The target, a DUF4873 domain-containing protein from Micromonosporaceae: MTAYSGPATLVLPDGTEHQVILAARIEPGGAIRRWSGLCDADGQTLWDALNAATPAVLRLQDGREGRALFQADGSFSGSGPAPFE
The binder at the start, a 70-residue minibinder: GKYLFAEFIEEEDENGEYILYKIKFFKEEDGKLTKTGEEEFEFDANDPIARKIFKRMVKRSEENLKKLLQ

This is the structural model for those sequences.
């Protein structure tokens, strides 16, 4: 699987959990498999994720987790292995 | 003041199998917009969730731009 689209839990570094919808994919063409995507969440939640200065956790419905760095607009890049690979 | 703003572009590939979402980032200083970065995301054209998320991001960015231009 090279993509995931659906609900997830965004866990911020302060331990708070937020229900989100995301679409993520493995980036094509690289020797190292990077992942990134788009996240639909409340604007304050995205702002808090950006300002935490550490990666947030995206937890999929099946419990698999990945770490990601967020932009305020909801785009994100994976920090480590993709949780849907 | 300084303000972060994004421009969103949606393009289908030649075969209609994928949609390329482009996000261009800008900052505003003293009435000038300067591009600060760009990201691209390629999703299956039949993925309705990615499309929905992208449309909401575009709407939010347009609202922020209106505030900037006032």
């Amino acid at each position: 699987m090279t993509a995931y689209s659906g609900p997830a839990t965004l866990v911020l570094p302060d331990g708070t959990e937020h229900q989100v919808i995301l679409a993520a994919r493995i980036e094509p063409g690289g020797a190292i498999r990077r992942w990134s995507g788009l996240c639909d969440a409340d604007g304050q939640t995205l702002w808090d994720a950006l300002n935490a200065a550490t990666p947030a956790v995206l937890r999929l419905q099946d419990g698999r987790e990945g770490r990601a760095l967020f932009q305020a607009d909801g785009s994100f890049s994976g920090s480590g292995p993709a949780p849907f690979e | 003041g300084k303000y972060l703003f994004a421009e969103f572009i949606e393009e289908e590939d030649e075969n209609g199998e994928y949609i390329l979402y482009k996000i261009k980032f800008f900052k505003e200083e003293d009435g000038k917009l300067t591009k600060t970065g760009e990201e691209e995301f390629e999703f299956d054209a039949n993925d309705p969730i990615a499309r929905k998320i992208f449309k909401r991001m575009v709407k939010r960015s347009e609202e922020n731009l209106k505030k900037l231009l006032q």

The site on the target has a greasy middle, with I21, L22, A23, L38 and C39 on neighbouring strands. Around it sit charged and polar groups: R25, D40 and D73, plus serines at S5, S36, S75 and S77. The starting binder covered the middle with F41 and F43 from its third strand and I53, F54 and M57 from its first helix. At the edges, the binder's R56 paired with the target's D40, its D47 hydrogen-bonded to S5, and its R60 hydrogen-bonded to the backbone of D73. Every structure and every outcome you will hear about was computed; nobody measured binding.

The first step combined D47T, in the loop before the helix, with I53L and M57Y on the helix. Predicted affinity fell sharply, so the starting design remained the current lead. Before the change, D47 held S5, I53 covered the greasy middle from I21 to D40, and M57 lay against L38 and D73. Afterwards the model gave no trustworthy placement, so there were no new contacts to read. Threonine lacks aspartate's charge and tyrosine is bulkier than methionine, but the three mutations cannot be separated.

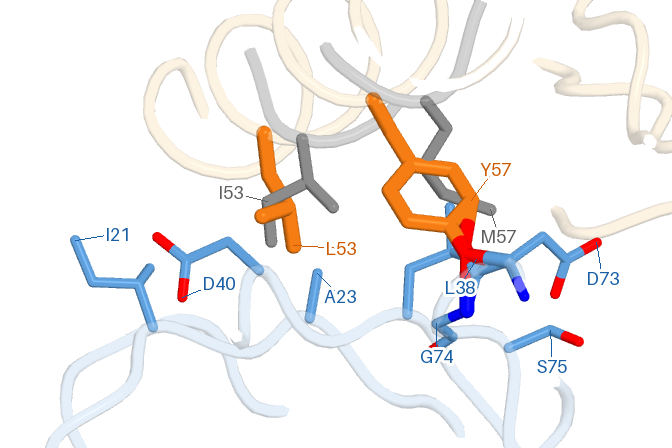
I53L and M57Y near the target's I21, L38, D40 and D73, with the old side chains in gray, the new ones in orange and the target's residues in blue. Only one of the repeated predictions is pictured each time, with dashes for its possible hydrogen bonds; the discussion ignores those that don't recur across predictions.

The next step took F25R on the second strand, E39Q on the third and M57L on the helix. Predicted affinity rose, and all three mutations were carried forward. F25 had rested against D73, a charged partner for a greasy ring. R25 formed a salt bridge with D73, hydrogen-bonded to S75 and lay along Q71. Q39 gained a hydrogen bond to S77 where E39 had held nothing steadily, and L57 kept L38 and D73 while adding G74. Opposite charges at R25 and D73 probably helped, though the step doesn't isolate them.

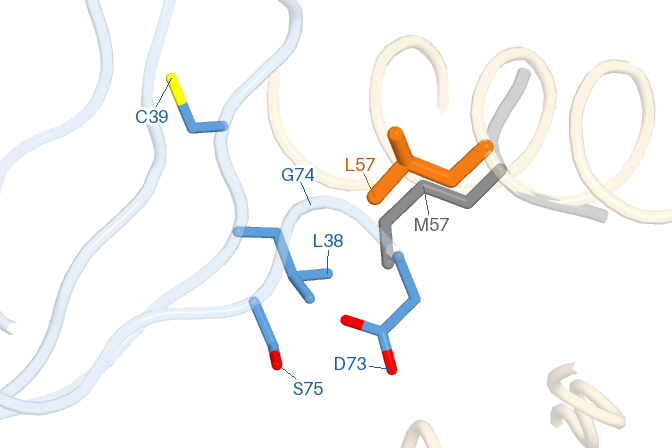
M57L beside the target's L38, C39, D73, G74 and S75.

Then came L4I on the first strand, R25Y on the second and R60Y on the helix. Predicted affinity fell sharply, and the lead stayed put. In that lead, L4 only grazed A72, R25 paired with D73, and R60 formed a salt bridge with D40 and a hydrogen bond to the backbone of A41. The new model had no reliable placement, so the fate of those contacts is unknown. A likely contributor is that two positive charges facing acidic residues were replaced by neutral tyrosines.

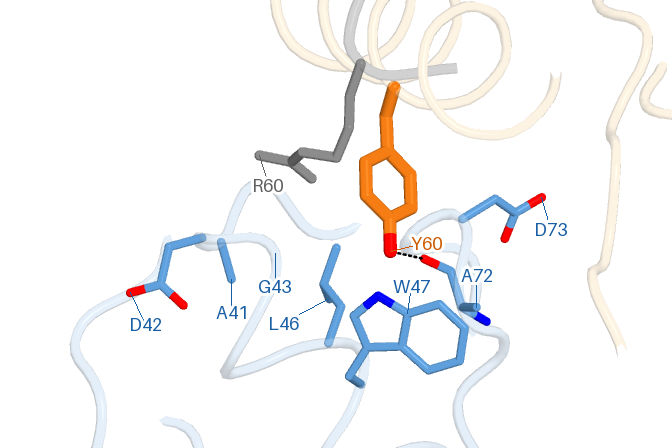
R60Y near the target's A41, D42, L46 and D73.

A6S and E12I, both on the first strand, were tried with E42V on the third. Predicted affinity rose, and the trio joined the lead. A6 had made no steady contact; S6 hydrogen-bonded to D73 and rested against it. I12 touched nothing, just like E12. At 42, the hydrogen bond to R25 comes from the binder's backbone, and it survived the change of side chain. Q39 also picked up the backbone of F76, while F43 let go of L38. Serine's polar hydroxyl offers a plausible reason for part of the rise, but no mutation was tested alone.

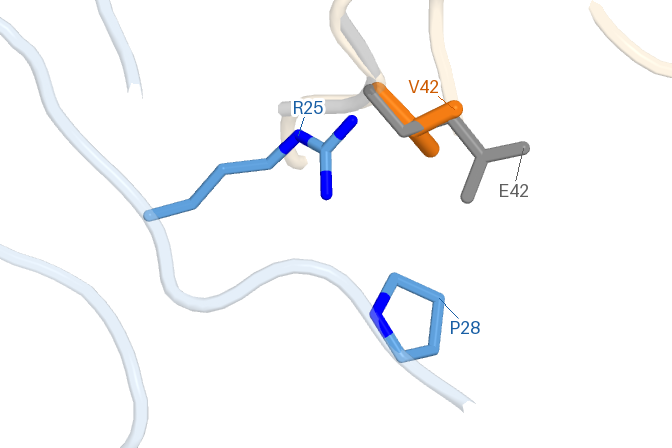
E42V near the target's R25 and P28.

Another step joined Y21S on the second strand, F41Y on the third and I53M on the helix. Predicted affinity fell sharply, and none of the three was kept. S21 grazed L38 just as Y21 had. Y41 held S36, G37 and L38 but lost S75, while M53 kept A23, L38 and D40 and gave up I21, L22 and C39. Elsewhere, R25 lost Q71 and Q39 lost both S75 and the backbone of F76, although F8 gained L38. Methionine's long, unbranched chain may suit position 53 poorly, but the blame is shared three ways.

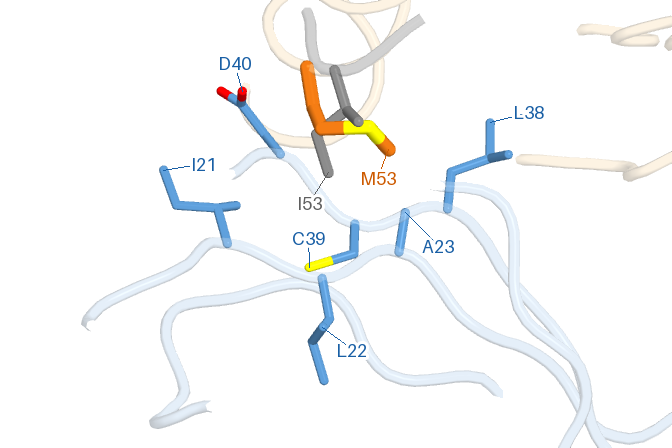
I53M against the target's I21, L22, A23, L38, C39 and D40.

I23V on the second strand was paired with I53V on the helix. Predicted affinity rose, and both valines entered the lead. On paper this looks odd. V23 merely grazed L38 and D73, where I23 had rested firmly on D73, and V53 kept I21, L38, C39 and D40 but gave up L22 and A23. Q39 lost S75 and the backbone bond from V42 to R25 disappeared. In return, Y18 reached M1 and I49 reached G6. These contacts don't settle why the prediction improved.

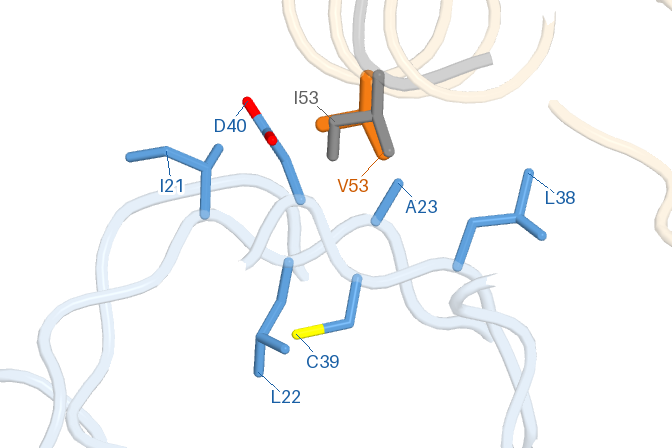
I53V against the target's I21, L22, A23, L38, C39 and D40.

The following step put prolines at two neighbouring places on the third strand, E40P and F41P, and added I49D at the start of the helix. Predicted affinity fell sharply, leaving the lead unchanged. E40 had given a backbone hydrogen bond to R25, F41 had covered S36, G37, L38 and S75, and I49 had rested on S5 and G6. With the mutations, the binder's position could no longer be trusted. Proline generally fits badly inside a strand, which may explain much of this, while I49D also swapped a greasy side chain for a charged one.

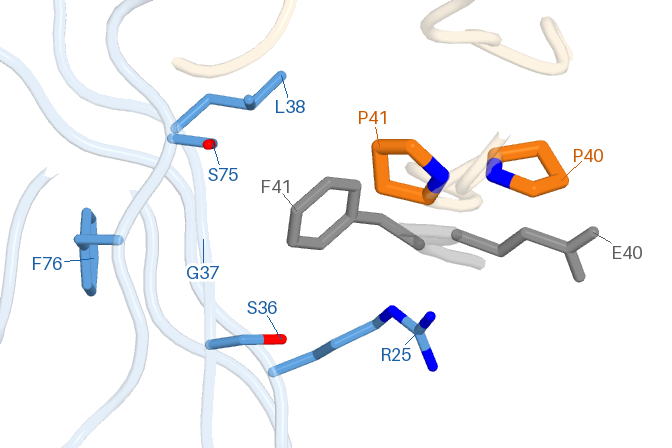
E40P and F41P near the target's R25, G37, L38, S75 and F76.

F43V on the third strand went in with V53F on the helix. Predicted affinity fell sharply, and both were dropped. F43 had lain over A23, A24 and R25, while V53 had covered I21, L38, C39 and D40. The new model gave no dependable arrangement to compare. One mutation removed bulk and the other added it, so a mismatch in size is a reasonable guess, without saying which position mattered more.

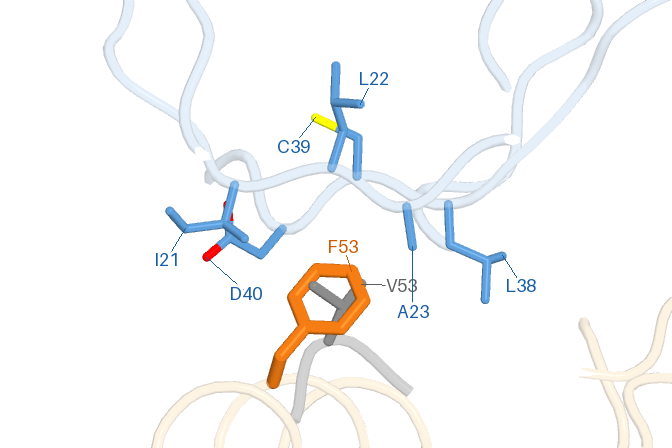
V53F near the target's I21, L22, A23, L38, C39 and D40.

Two helix positions changed together next, F54V and R60D. Predicted affinity fell, though less steeply than in the collapses so far, and the lead held. F54 had rested on L38, which V54 only grazed. R60 had hydrogen-bonded to the backbone of A41, and D60 held nothing steadily. F43 did regain L38. The likeliest reason is charge: an aspartate at 60 sits near the target's own acidic residues. Even so, the loss of the ring at 54 may have counted too.

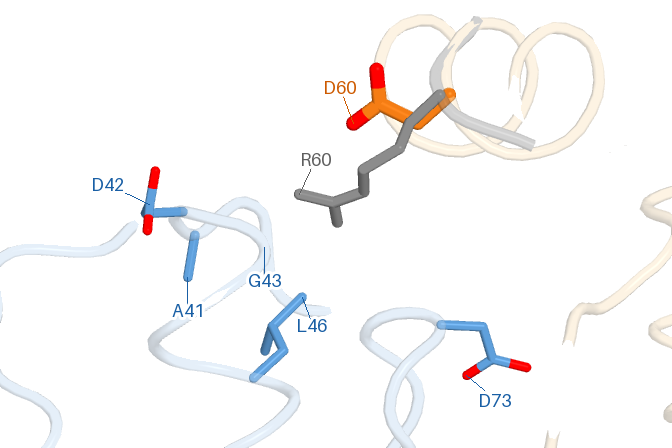
R60D near the target's A41, D42, G43, L46 and D73.

V42A on the third strand was combined with L57I on the helix. Predicted affinity fell, and neither was adopted. V42 had rested on M1, while A42 just grazed M1 and R25. I57 kept the same partners as L57, namely L38 and G74. Alanine's smaller greasy surface may account for some of the drop, but an effect of the branched isoleucine can't be excluded.

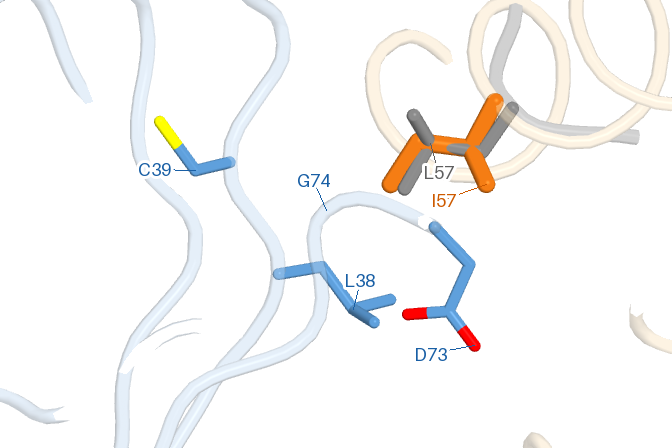
L57I beside the target's L38, C39, D73 and G74.

I9T on the first strand and E28L on the second came as a pair. Predicted affinity rose, and both were carried forward. Neither position held the target steadily before or after, so the contacts offer no explanation. Any benefit might come through the binder's own fold, but that is a guess.

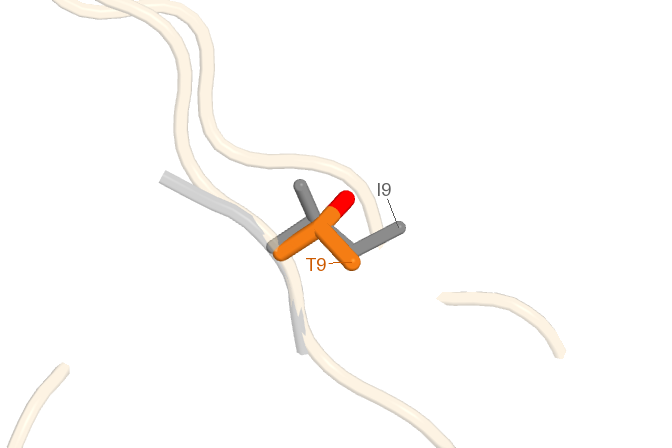
I9T on the binder, with no target residue close enough to be drawn.

The next pair was S6A on the first strand and D44G at the end of the third. Predicted affinity fell, so S6 and D44 stayed. A6 still rested on D73 but lost the hydrogen bond that S6 had made to it. G44 grazed M1 exactly as D44 had, and R25 gained some extra contact with D73. Alanine has no polar group in its side chain to replace serine's, which is the simplest reading, and it agrees with the earlier rise when S6 arrived in company.

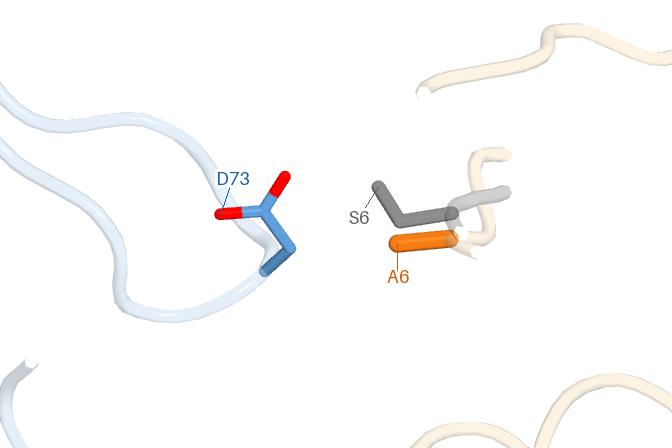
S6A beside the target's D73.

K27V on the second strand, P48K at the start of the helix and N64R further along it were tried together. Predicted affinity held level, and the lead was not replaced. None of the three positions had a steady target contact in either version. Their distance from the target's surface is the probable reason so little happened, despite the changes in charge.

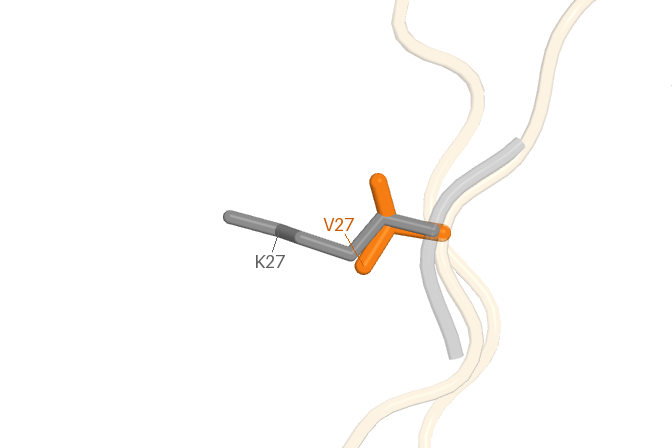
K27V on the binder, with no target residue close enough to be drawn.

A step with L4Y on the first strand, K24E on the second and L68I near the helix's end followed. Predicted affinity rose, and all three became part of the lead. The contacts would not have suggested it: L4 had rested on the target's W47, and Y4 held nothing steadily. Positions 24 and 68 had no steady contact before or after. The reason for the rise remains open.

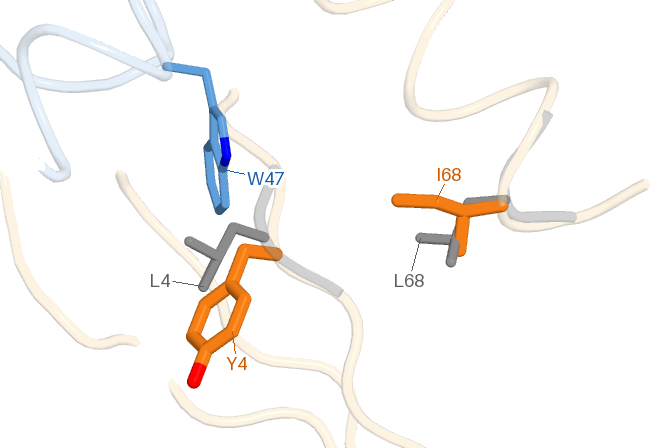
L4Y and L68I, with the target's W47 drawn.

K32V on the third strand joined V58A and E63K on the helix. Predicted affinity was essentially unchanged, and the lead stayed as it was. All three positions lacked steady target contacts throughout. L57 did pick up C39, yet that brought no visible gain. Again, side chains away from the target probably had little influence.

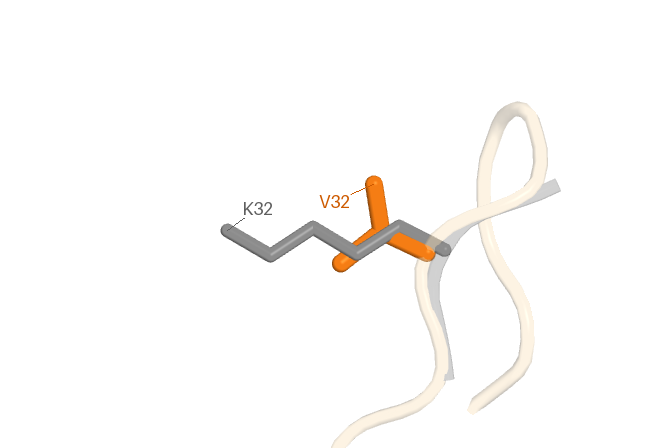
K32V on the binder, with no target residue close enough to be drawn.

N15K in a loop, T36I on the third strand and N64R on the helix made up another step. Predicted affinity barely moved, and the mutations were left out. No steady contact was present at any of these places, before or after. That fits the idea that they lie outside the interface, and N64R had also been neutral in its earlier company.

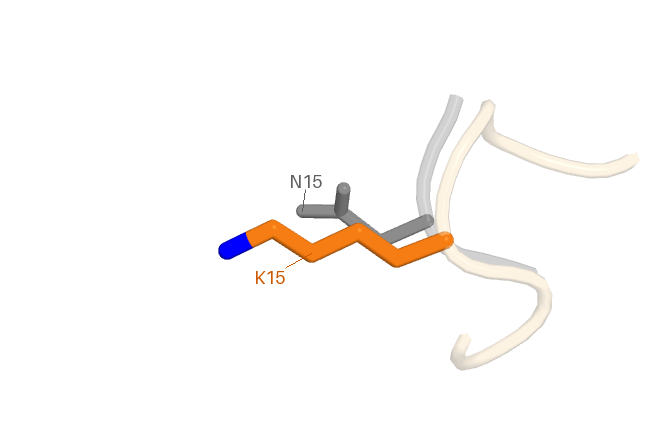
N15K on the binder, with no target residue close enough to be drawn.

E40R and V42I, close together on the third strand, were tested as a pair. Predicted affinity stayed about the same, so the lead kept E40 and V42. R40 preserved the hydrogen bond to R25, which comes from the binder's backbone. I42 grazed M1 and R25 just as V42 did. Isoleucine resembles valine in greasiness, so a similar result there is unsurprising.

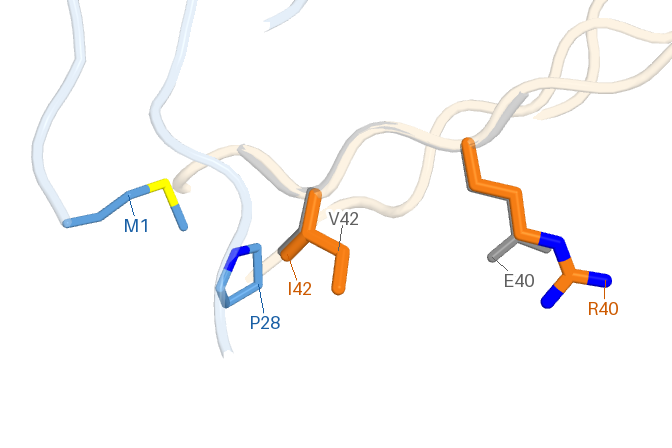
E40R and V42I near the target's M1 and P28.

A50F, V53R and L57H all fell on the helix. Predicted affinity fell sharply, and the lead survived intact. A50 had only grazed S5 and A23, V53 had covered I21, L38, C39 and D40, and L57 had rested on L38 and G74. No believable placement came back. Putting charged or polar side chains against a greasy patch, with a large ring at 50 besides, is a likely cause, though the shares are unknown.

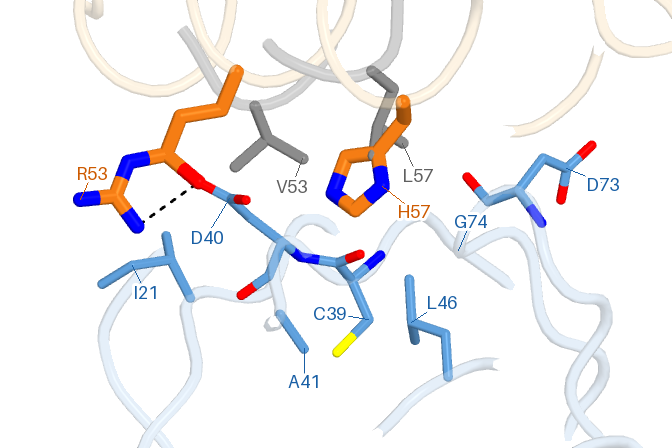
V53R and L57H near the target's I21, C39, D40, D73 and G74.

The last step set Q39K on the third strand beside V53I and L57M on the helix, the latter two restoring the starting residues. Predicted affinity fell sharply, and the lead stood. K39 formed a salt bridge with the target's E27 but lost Q39's hydrogen bonds to S77 and to the backbone of F76. I53 regained L22 and A23, M57 added S75 and F43 added L38, while I49 lost G6. So broader greasy contact did not rescue the design. Losing glutamine's hydrogen bonds may have mattered, but three mutations moved at once.

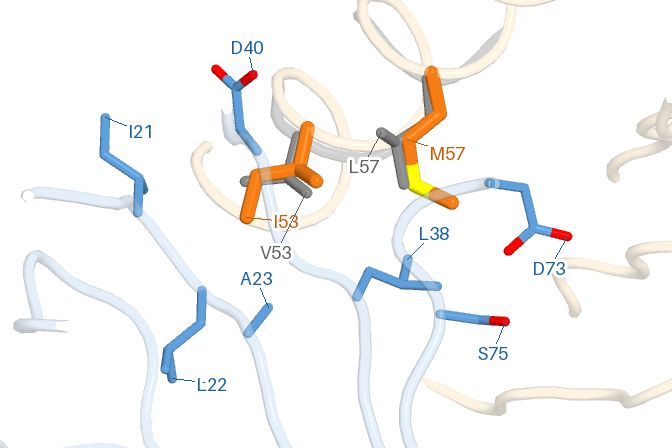
V53I and L57M near the target's I21, L22, A23, L38, D40, D73 and S75.

The best design overall was therefore the one that took in L4Y, K24E and L68I, and its predicted affinity was far above the start's: GKYYFSEFTEEIDENGEYILYKVERFKLEDGKLTKTGEQEFVFDANDPIARKVFKRLVKRSEENLKKILQ

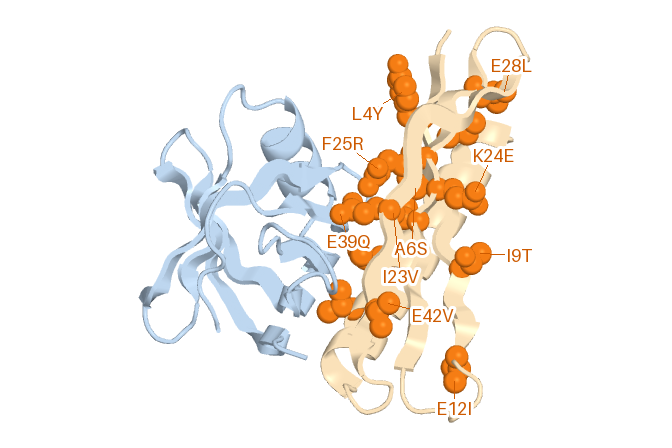
The whole final complex, with the target in pale blue, the binder in pale orange and the side chains that differ from the start as orange spheres.

So what does this target want from a binder? Over the greasy middle, the predictions favor valine at 53 and leucine at 57. Leucine, methionine, phenylalanine and arginine at 53 all came in steps that fell sharply, as did the return to isoleucine. Phenylalanines at 41, 43 and 54 look worth keeping, since every step that replaced one fell, always with other mutations alongside. Isoleucine at 49 covers S5 and G6, and aspartate there appeared in a sharp fall.

At the acidic edge, the predictions favor arginine at 25 for D73 and at 60 for D40 and the backbone of A41. R56 also pairs with D40, though it was never varied. Serine at 6 suits D73, glutamine at 39 suits S77 and the backbone of F76, and aspartate at 47 holds S5. At 42, valine or isoleucine seems preferable to alanine. At 40 the side chain matters less than the backbone, as arginine did about as well as glutamate.

Avoid an acidic side chain at 60, charge in the greasy middle, and prolines at 40 and 41. Away from the surface, many swaps changed nothing, yet two steps there raised the prediction without a contact to explain it. Since mutations nearly always came in groups, treat each of these preferences as a lead to test one at a time.